Nanobody variants against a DUF4177 domain-containing protein

Target, a DUF4177 domain-containing protein from Chloroflexota (possibly one domain of it): MTHWRYRITTHTVADIRKQVPGSEQVEDVPPTIFCDDQGACYFDAAPNRLTDAIVSLLDQVGEEGWELVQIAFRPHEMVAFWKQPV

Starting nanobody, numbered sequentially along the chain: QVQLVESGGGLVQAGGSLRLSCAASESLSSFNALGWFRQAPGPEREFVATIIKRNGNTYYRNSVKGRFTISRDNAKNTVYLQMNNMKPEDTAVYYCAAISYDRDRPFSPFYYWGQGTQVTVSS

Every structure here, and every gain, loss or lack of change, is computed rather than measured.

1. In the binder's CDR3, F107 sits among target V13, I16, P30, F73, P75 and E77. What does F107→W do? Result: The mutation is predicted to be helpful, and this variant becomes the current lead. W107 keeps those neighbours, adds target H76 and forms a backbone-to-backbone hydrogen bond with P75, while binder R105 stops resting on H76. The larger ring probably fills this mostly hydrophobic pocket better.

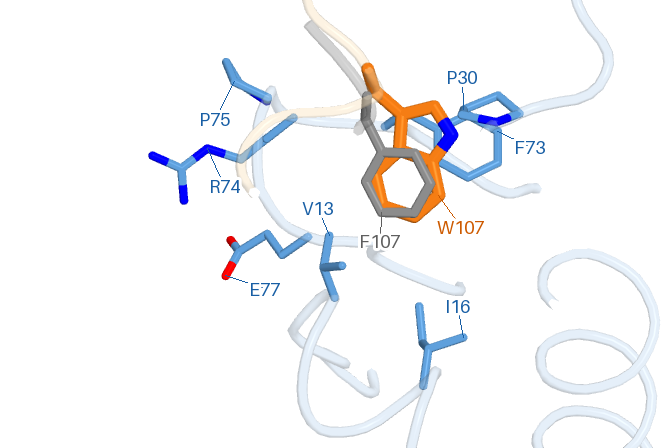
F107→W among target V13, I16, P30, F73 and P75, with the old side chain gray, the new one orange and target residues blue. Throughout, dashed lines are the polar contacts of just the one model drawn; the text follows the consensus of the predictions, so the two can differ.

2. Binder A33, in CDR1, touches target F34. How does the much longer side chain of A33→R fare? Result: It is predicted to be helpful and is carried forward. R33 lies against target I33 and hydrogen-bonds to its backbone. Binder F47 also gains I33, while binder T50 and I99 lose F34. Arginine seems to reach a backbone acceptor that alanine cannot use.

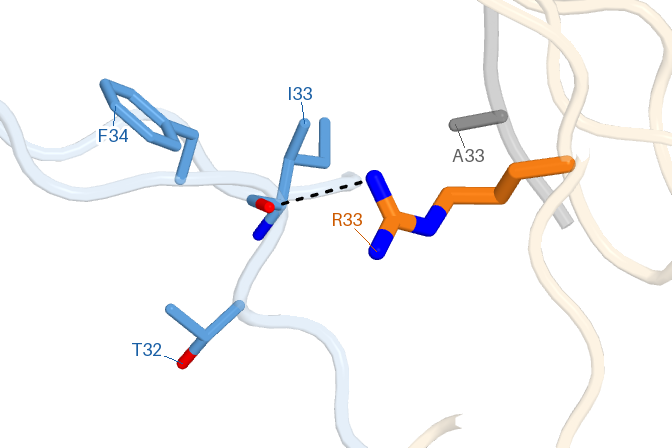
A33→R beside target T32, I33 and F34.

3. Binder R105 and S108, both in CDR3, rest against target P75. What follows from R105→K with S108→T? Result: The pair is predicted to be harmful and is dropped. K105 touches target P75 and H76, but T108 has no stable partner. Despite some gains elsewhere, binder W107 loses target I16, H76 and its backbone bond to P75. That disturbance may be the cost, though this variant alone cannot assign it to either mutation.

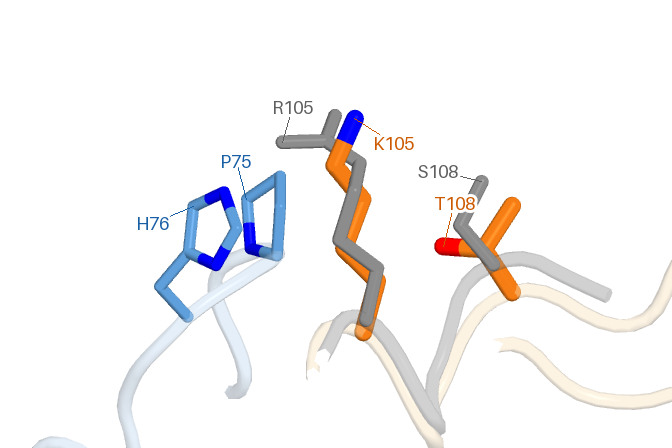
R105→K and S108→T near target P75 and H76.

4. In CDR3, R105 contacts target P75, and Y111 only grazes target I33. What happens with R105→H and Y111→E? Result: Together they are predicted to be very harmful. The nanobody can no longer be placed reliably on the target, so there are no new contacts to explain the loss or to separate the two mutations.

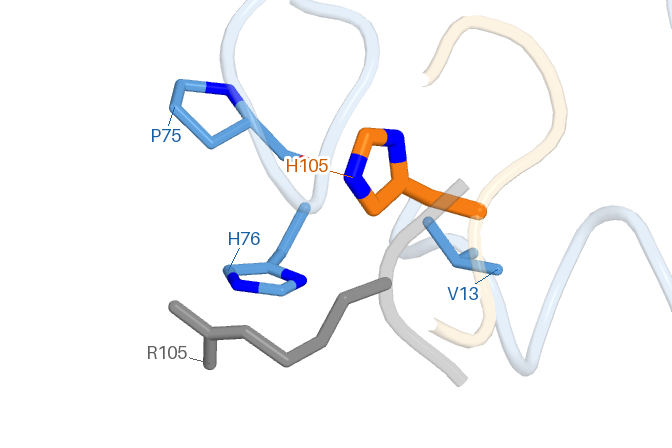
R105→H with target V13, P75 and H76.

5. Binder Y59, in CDR2, lies against target I33, F43 and D44, and hydrogen-bonds to D44 and the A45 backbone. What is the effect of Y59→M? Result: A strongly harmful effect is predicted. M59 touches target F34 and Y42 instead. Binder I52 loses target I33 and binder N55 loses its bond to target D44, although binder R33 gains a salt bridge there. The flexible methionine may unsettle its CDR2 neighbours as it finds new partners.

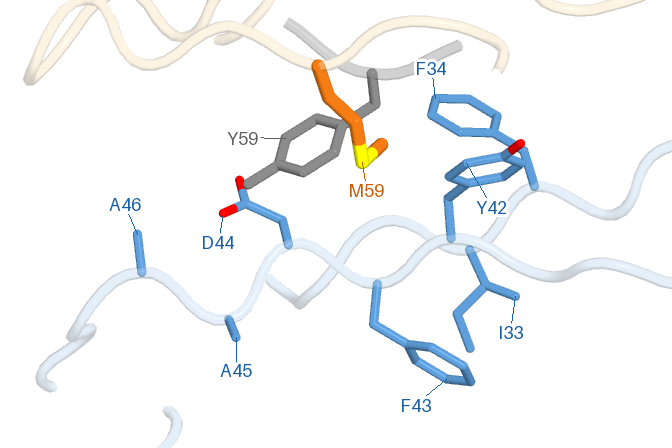
Y59→M among target I33, F34, Y42, F43 and D44.

6. Binder S108 sits against target P75. What does S108→T do by itself? Result: This single mutation is predicted to be harmful. T108 makes no lasting contact, and binder W107 again loses target H76 and the backbone bond to P75, while binder D104 and R105 pick up H76. The extra methyl group probably alters how the loop sits, which could also account for variant 3.

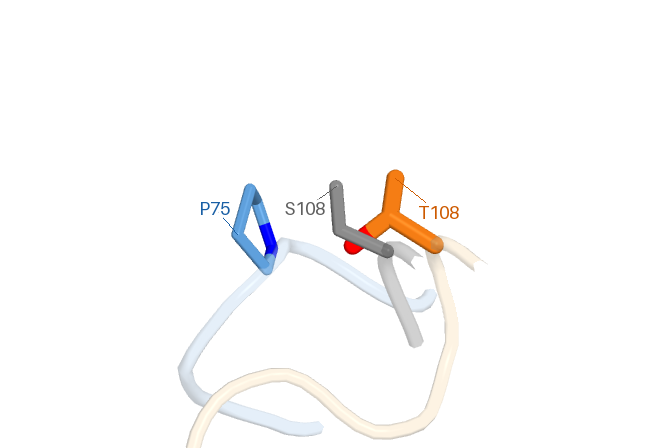
S108→T next to target P75.

7. Binder Y59 contacts target I33, F43, D44 and A45, while Y101 in CDR3 covers target V29 and P30. How do Y59→V and Y101→F fare together? Result: They are predicted to be helpful, and both join the current lead. V59 touches target Y42, and F101 keeps V29 and P30. The hydrogen bonds of Y59 thus appear dispensable, and compact valine, unlike methionine, leaves neighbouring contacts intact. Neither mutation can be credited alone.

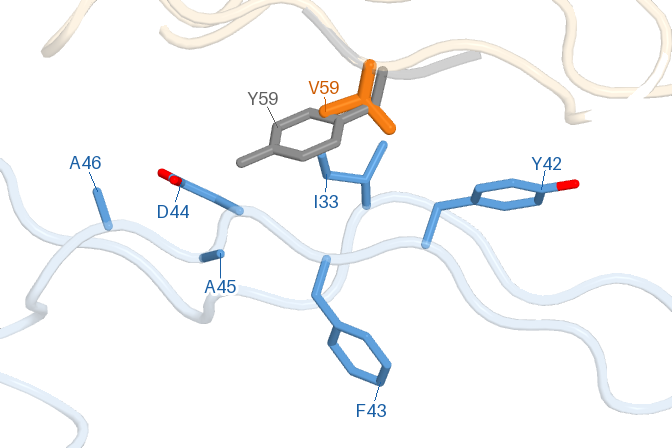
Y59→V with target I33, Y42, F43 and D44.

8. Binder V59 meets target Y42, and binder S108 meets target P75. What comes of V59→G with S108→D? Result: The combination is predicted to be severely harmful, and no dependable model of the complex emerges. Glycine removes a hydrophobic side chain, and aspartate brings a charge beside a nonpolar proline ring. Either could be responsible.

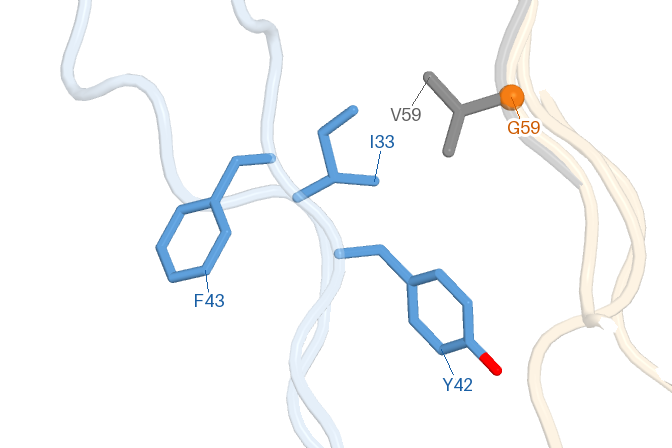
V59→G near target I33, Y42 and F43, with the variant laid onto the earlier design's pose.

9. Binder R33 now hydrogen-bonds to the backbone of target P30 and T32 and touches I33, while N55 in CDR2 bonds to target D44. What do R33→H and N55→F do? Result: The prediction is that they are very harmful, leaving the binding arrangement uncertain. Histidine lacks arginine's reach and phenylalanine lacks asparagine's amide, so lost hydrogen bonds at either site are a plausible cause.

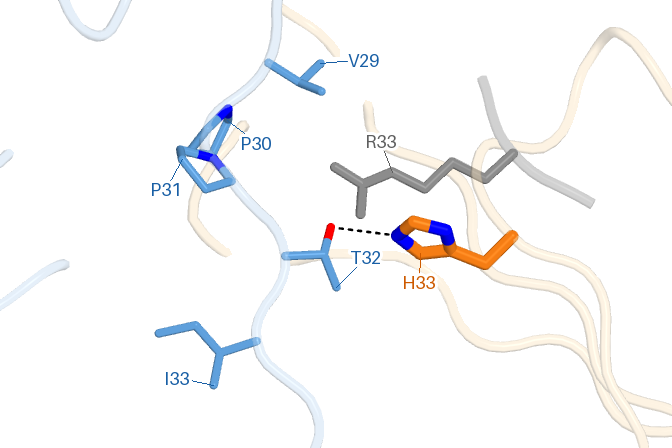
R33→H beside the target stretch from V29 to I33.

10. Binder F101 covers target V29 and P30, and binder W107 contacts target I16, P30, F73, P75, H76 and E77. What if F101→Y and W107→F restore the starting residues? Result: This is predicted to be highly harmful. Y101 keeps the same partners. F107 stays in the pocket and reaches target V13 and I54, but lacks H76 and the backbone bond to P75. Binder I52, N55 and P106 also lose contacts. Variant 1 suggests that losing tryptophan contributes, though the share of position 101 is unknown.

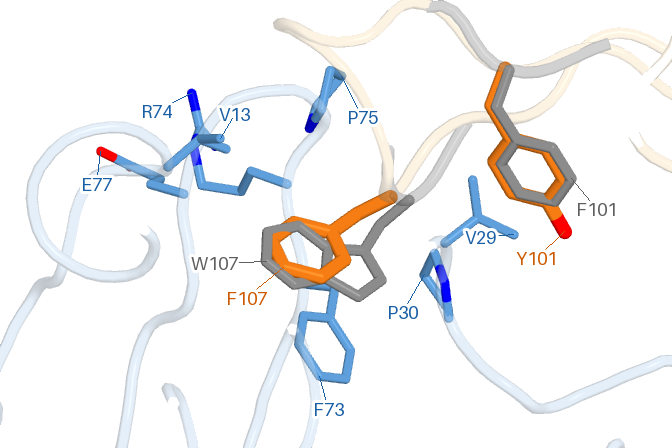
W107→F and F101→Y with target V13, V29, P30, F73 and P75.

11. The ring of binder F101 lies over target V29 and P30. How does F101→L, which keeps the position hydrophobic, perform? Result: Leucine is predicted to be very harmful, with no trustworthy placement of the binder. Since tyrosine and phenylalanine both maintain these contacts, the site probably needs a flat aromatic ring, a common partner for proline.

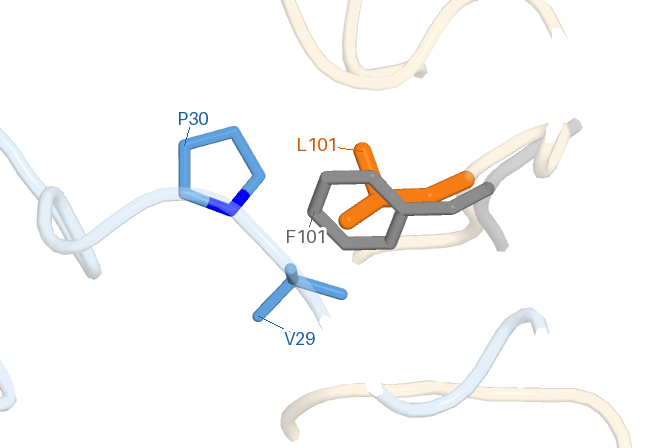
F101→L at target V29 and P30.

12. In CDR2, I52 touches target I33 and D44. What is the outcome of I52→V? Result: Small as it is, the mutation is predicted to be strongly harmful. V52 retains only D44, and binder R33 loses both target I33 and its bond to the T32 backbone. Isoleucine's extra carbon may help hold that stretch of the target against the arginine.

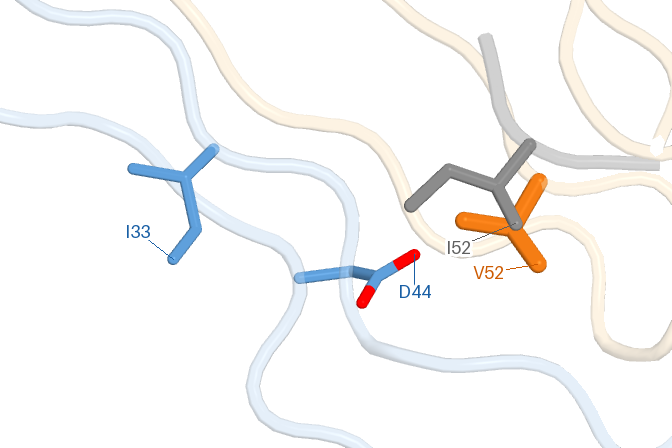
I52→V beside target I33 and D44.

13. Binder R105 leans on target P75. What does the uncharged ring of R105→Y do here? Result: The swap is predicted to be harmless, faring about the same, and the current lead keeps R105. Y105 touches target P75 and H76. A positive charge therefore seems unnecessary here, and an added contact need not bring a gain.

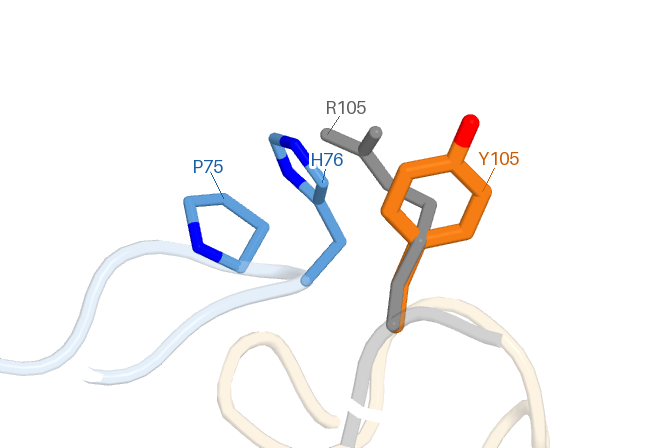
R105→Y next to target P75 and H76.

14. Binder I52 spans target I33 and D44. What happens when I52→A leaves only a methyl group? Result: Alanine is predicted to be very harmful. A52 merely brushes D44. Binder R33 gives up target P30, T32 and I33 and forms a salt bridge with D44 instead. As with valine, less bulk at position 52 appears to cost the arginine its hold on the target backbone, and the new salt bridge does not compensate.

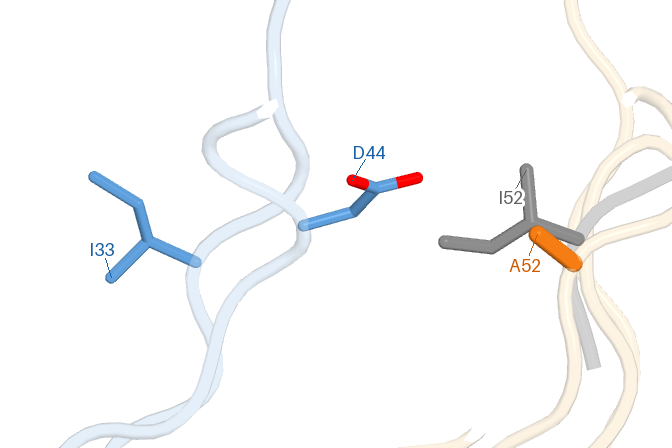
I52→A with target I33 and D44.

15. In CDR3, D104 makes only glancing contact with target V13, P75 and H76. What does D104→L do? Result: It is predicted to be severely harmful, and no convincing complex is obtained. The sparse contacts do not explain this. Aspartate might support the shape of the loop, but that is conjecture.

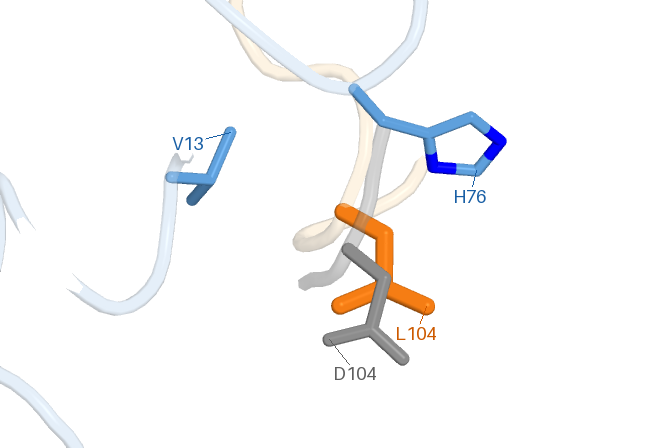
D104→L near target V13 and H76.

16. Binder R103, in CDR3, lies against the like-charged target R17, hydrogen-bonds to it through its own backbone, and bonds to the target E24 backbone. Binder S108 touches target P75. How do R103→N and S108→I fare? Result: A harmful effect is predicted. N103 keeps the R17 bond and engages target E27, but I108 finds no steady partner and binder W107 loses its backbone bond to P75. The resemblance to S108→T suggests that branching at 108 is a problem, although neither mutation is isolated.

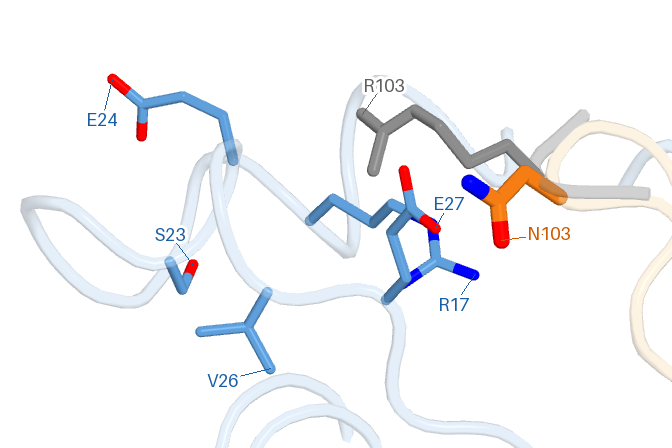
R103→N among target R17, E24, V26 and E27.

17. T50 in CDR2 touches target I33, and P106 in CDR3 touches target V13 and P30. What follows from T50→S with P106→L? Result: This variant is predicted to be very harmful, and its position on the target is unresolved. Serine removes a methyl group, while leucine lifts proline's restraint on the loop. The damage could come from either or both.

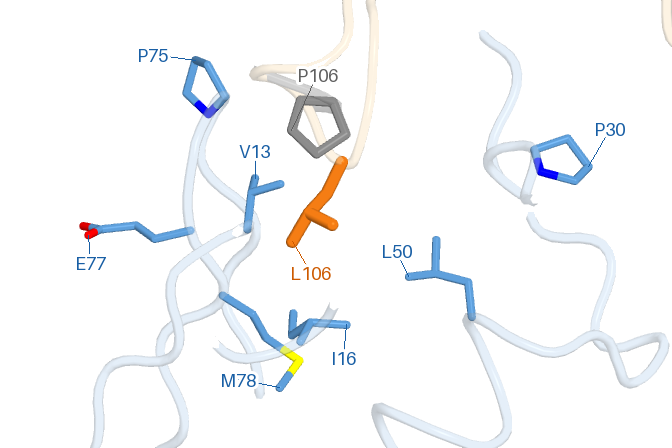
P106→L among target V13, I16, P30 and P75.

18. N32 in CDR1 skims target E27 and V29, and Y111 in CDR3 hardly reaches target I33. What is the effect of N32→F with Y111→F? Result: The two are predicted to be highly harmful, giving no reliable binding geometry. Such light contacts offer no explanation, and the effects of the two mutations cannot be told apart.

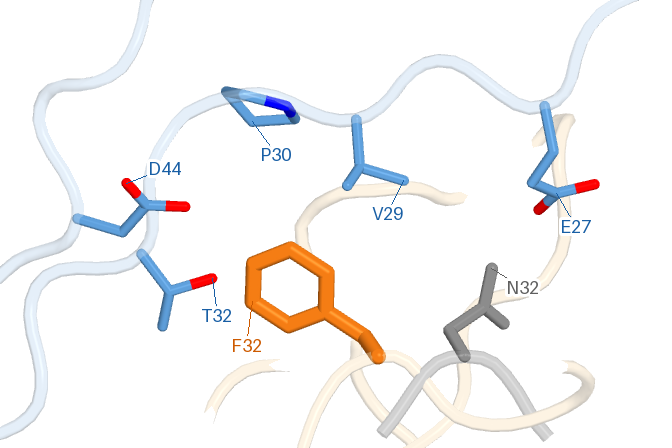
N32→F near target E27, V29, P30 and T32.

19. The long side chain of binder R105 rests on target P75. What does R105→S do? Result: Serine is predicted to be strongly harmful. S105 holds no stable contact, the binder shifts on the target, and binder R33 loses target P30, T32 and I33. Given that tyrosine is tolerated, this position probably needs enough bulk to reach P75.

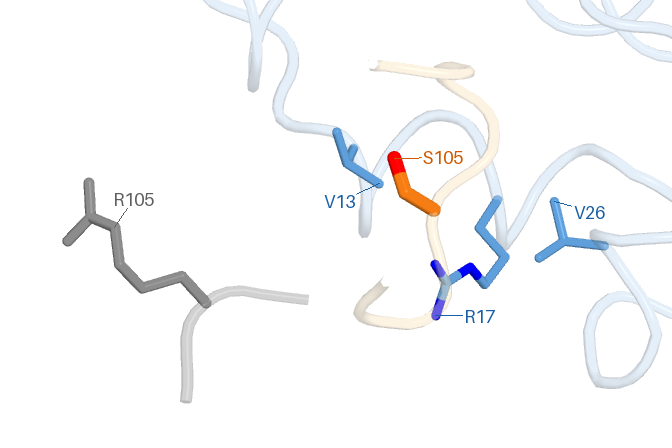
R105→S with target V13, R17 and V26, the old binder being laid onto the new pose.

The best design overall is variant 7, which carries A33→R, Y59→V, Y101→F and F107→W. Together these mutations are predicted to be very helpful relative to the start, and the interface is modelled with confidence.

Its sequence: QVQLVESGGGLVQAGGSLRLSCAASESLSSFNRLGWFRQAPGPEREFVATIIKRNGNTVYRNSVKGRFTISRDNAKNTVYLQMNNMKPEDTAVYYCAAISFDRDRPWSPFYYWGQGTQVTVSS

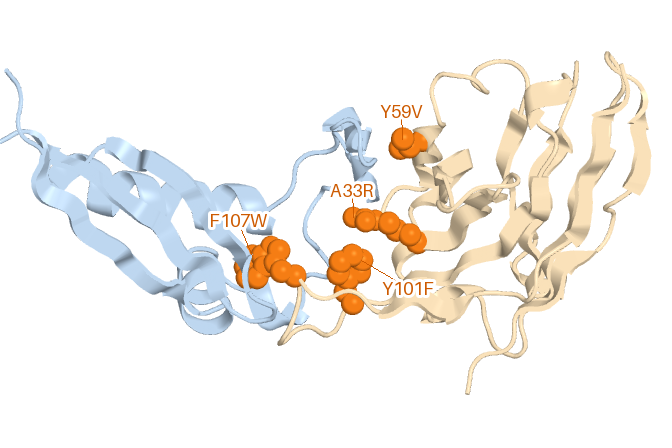
The whole final complex, with the target pale blue, the binder pale orange and side chains that differ from the start as orange spheres.

For this target, the predictions favor a CDR3 built around aromatic rings: tryptophan at binder 107 in the pocket formed by target I16, P30, F73 and P75, and a ring at binder 101 over target V29 and P30. Beside target P75, they favor a small serine at binder 108 and a large side chain, arginine or tyrosine, at binder 105.

In the other loops, they favor arginine at binder 33, bonding to the backbone of target P30 and T32, and isoleucine at binder 52 against target I33. Valine at binder 59 suits target Y42, at least alongside F101. In the modelled complex, framework F37 and F47 also cover target F34, and binder K53, R54 and N55 meet the acidic target residues E27, D28 and D44, though no variant tests these positions singly.

The predictions argue against shrinking binder 52, and against methionine at 59, leucine at 101 or 104, serine at 105 and branched side chains at 108. They favor keeping the hydrogen bonds that binder R33 and W107 make to the target backbone, and treating even a lightly contacting residue such as binder D104 with care.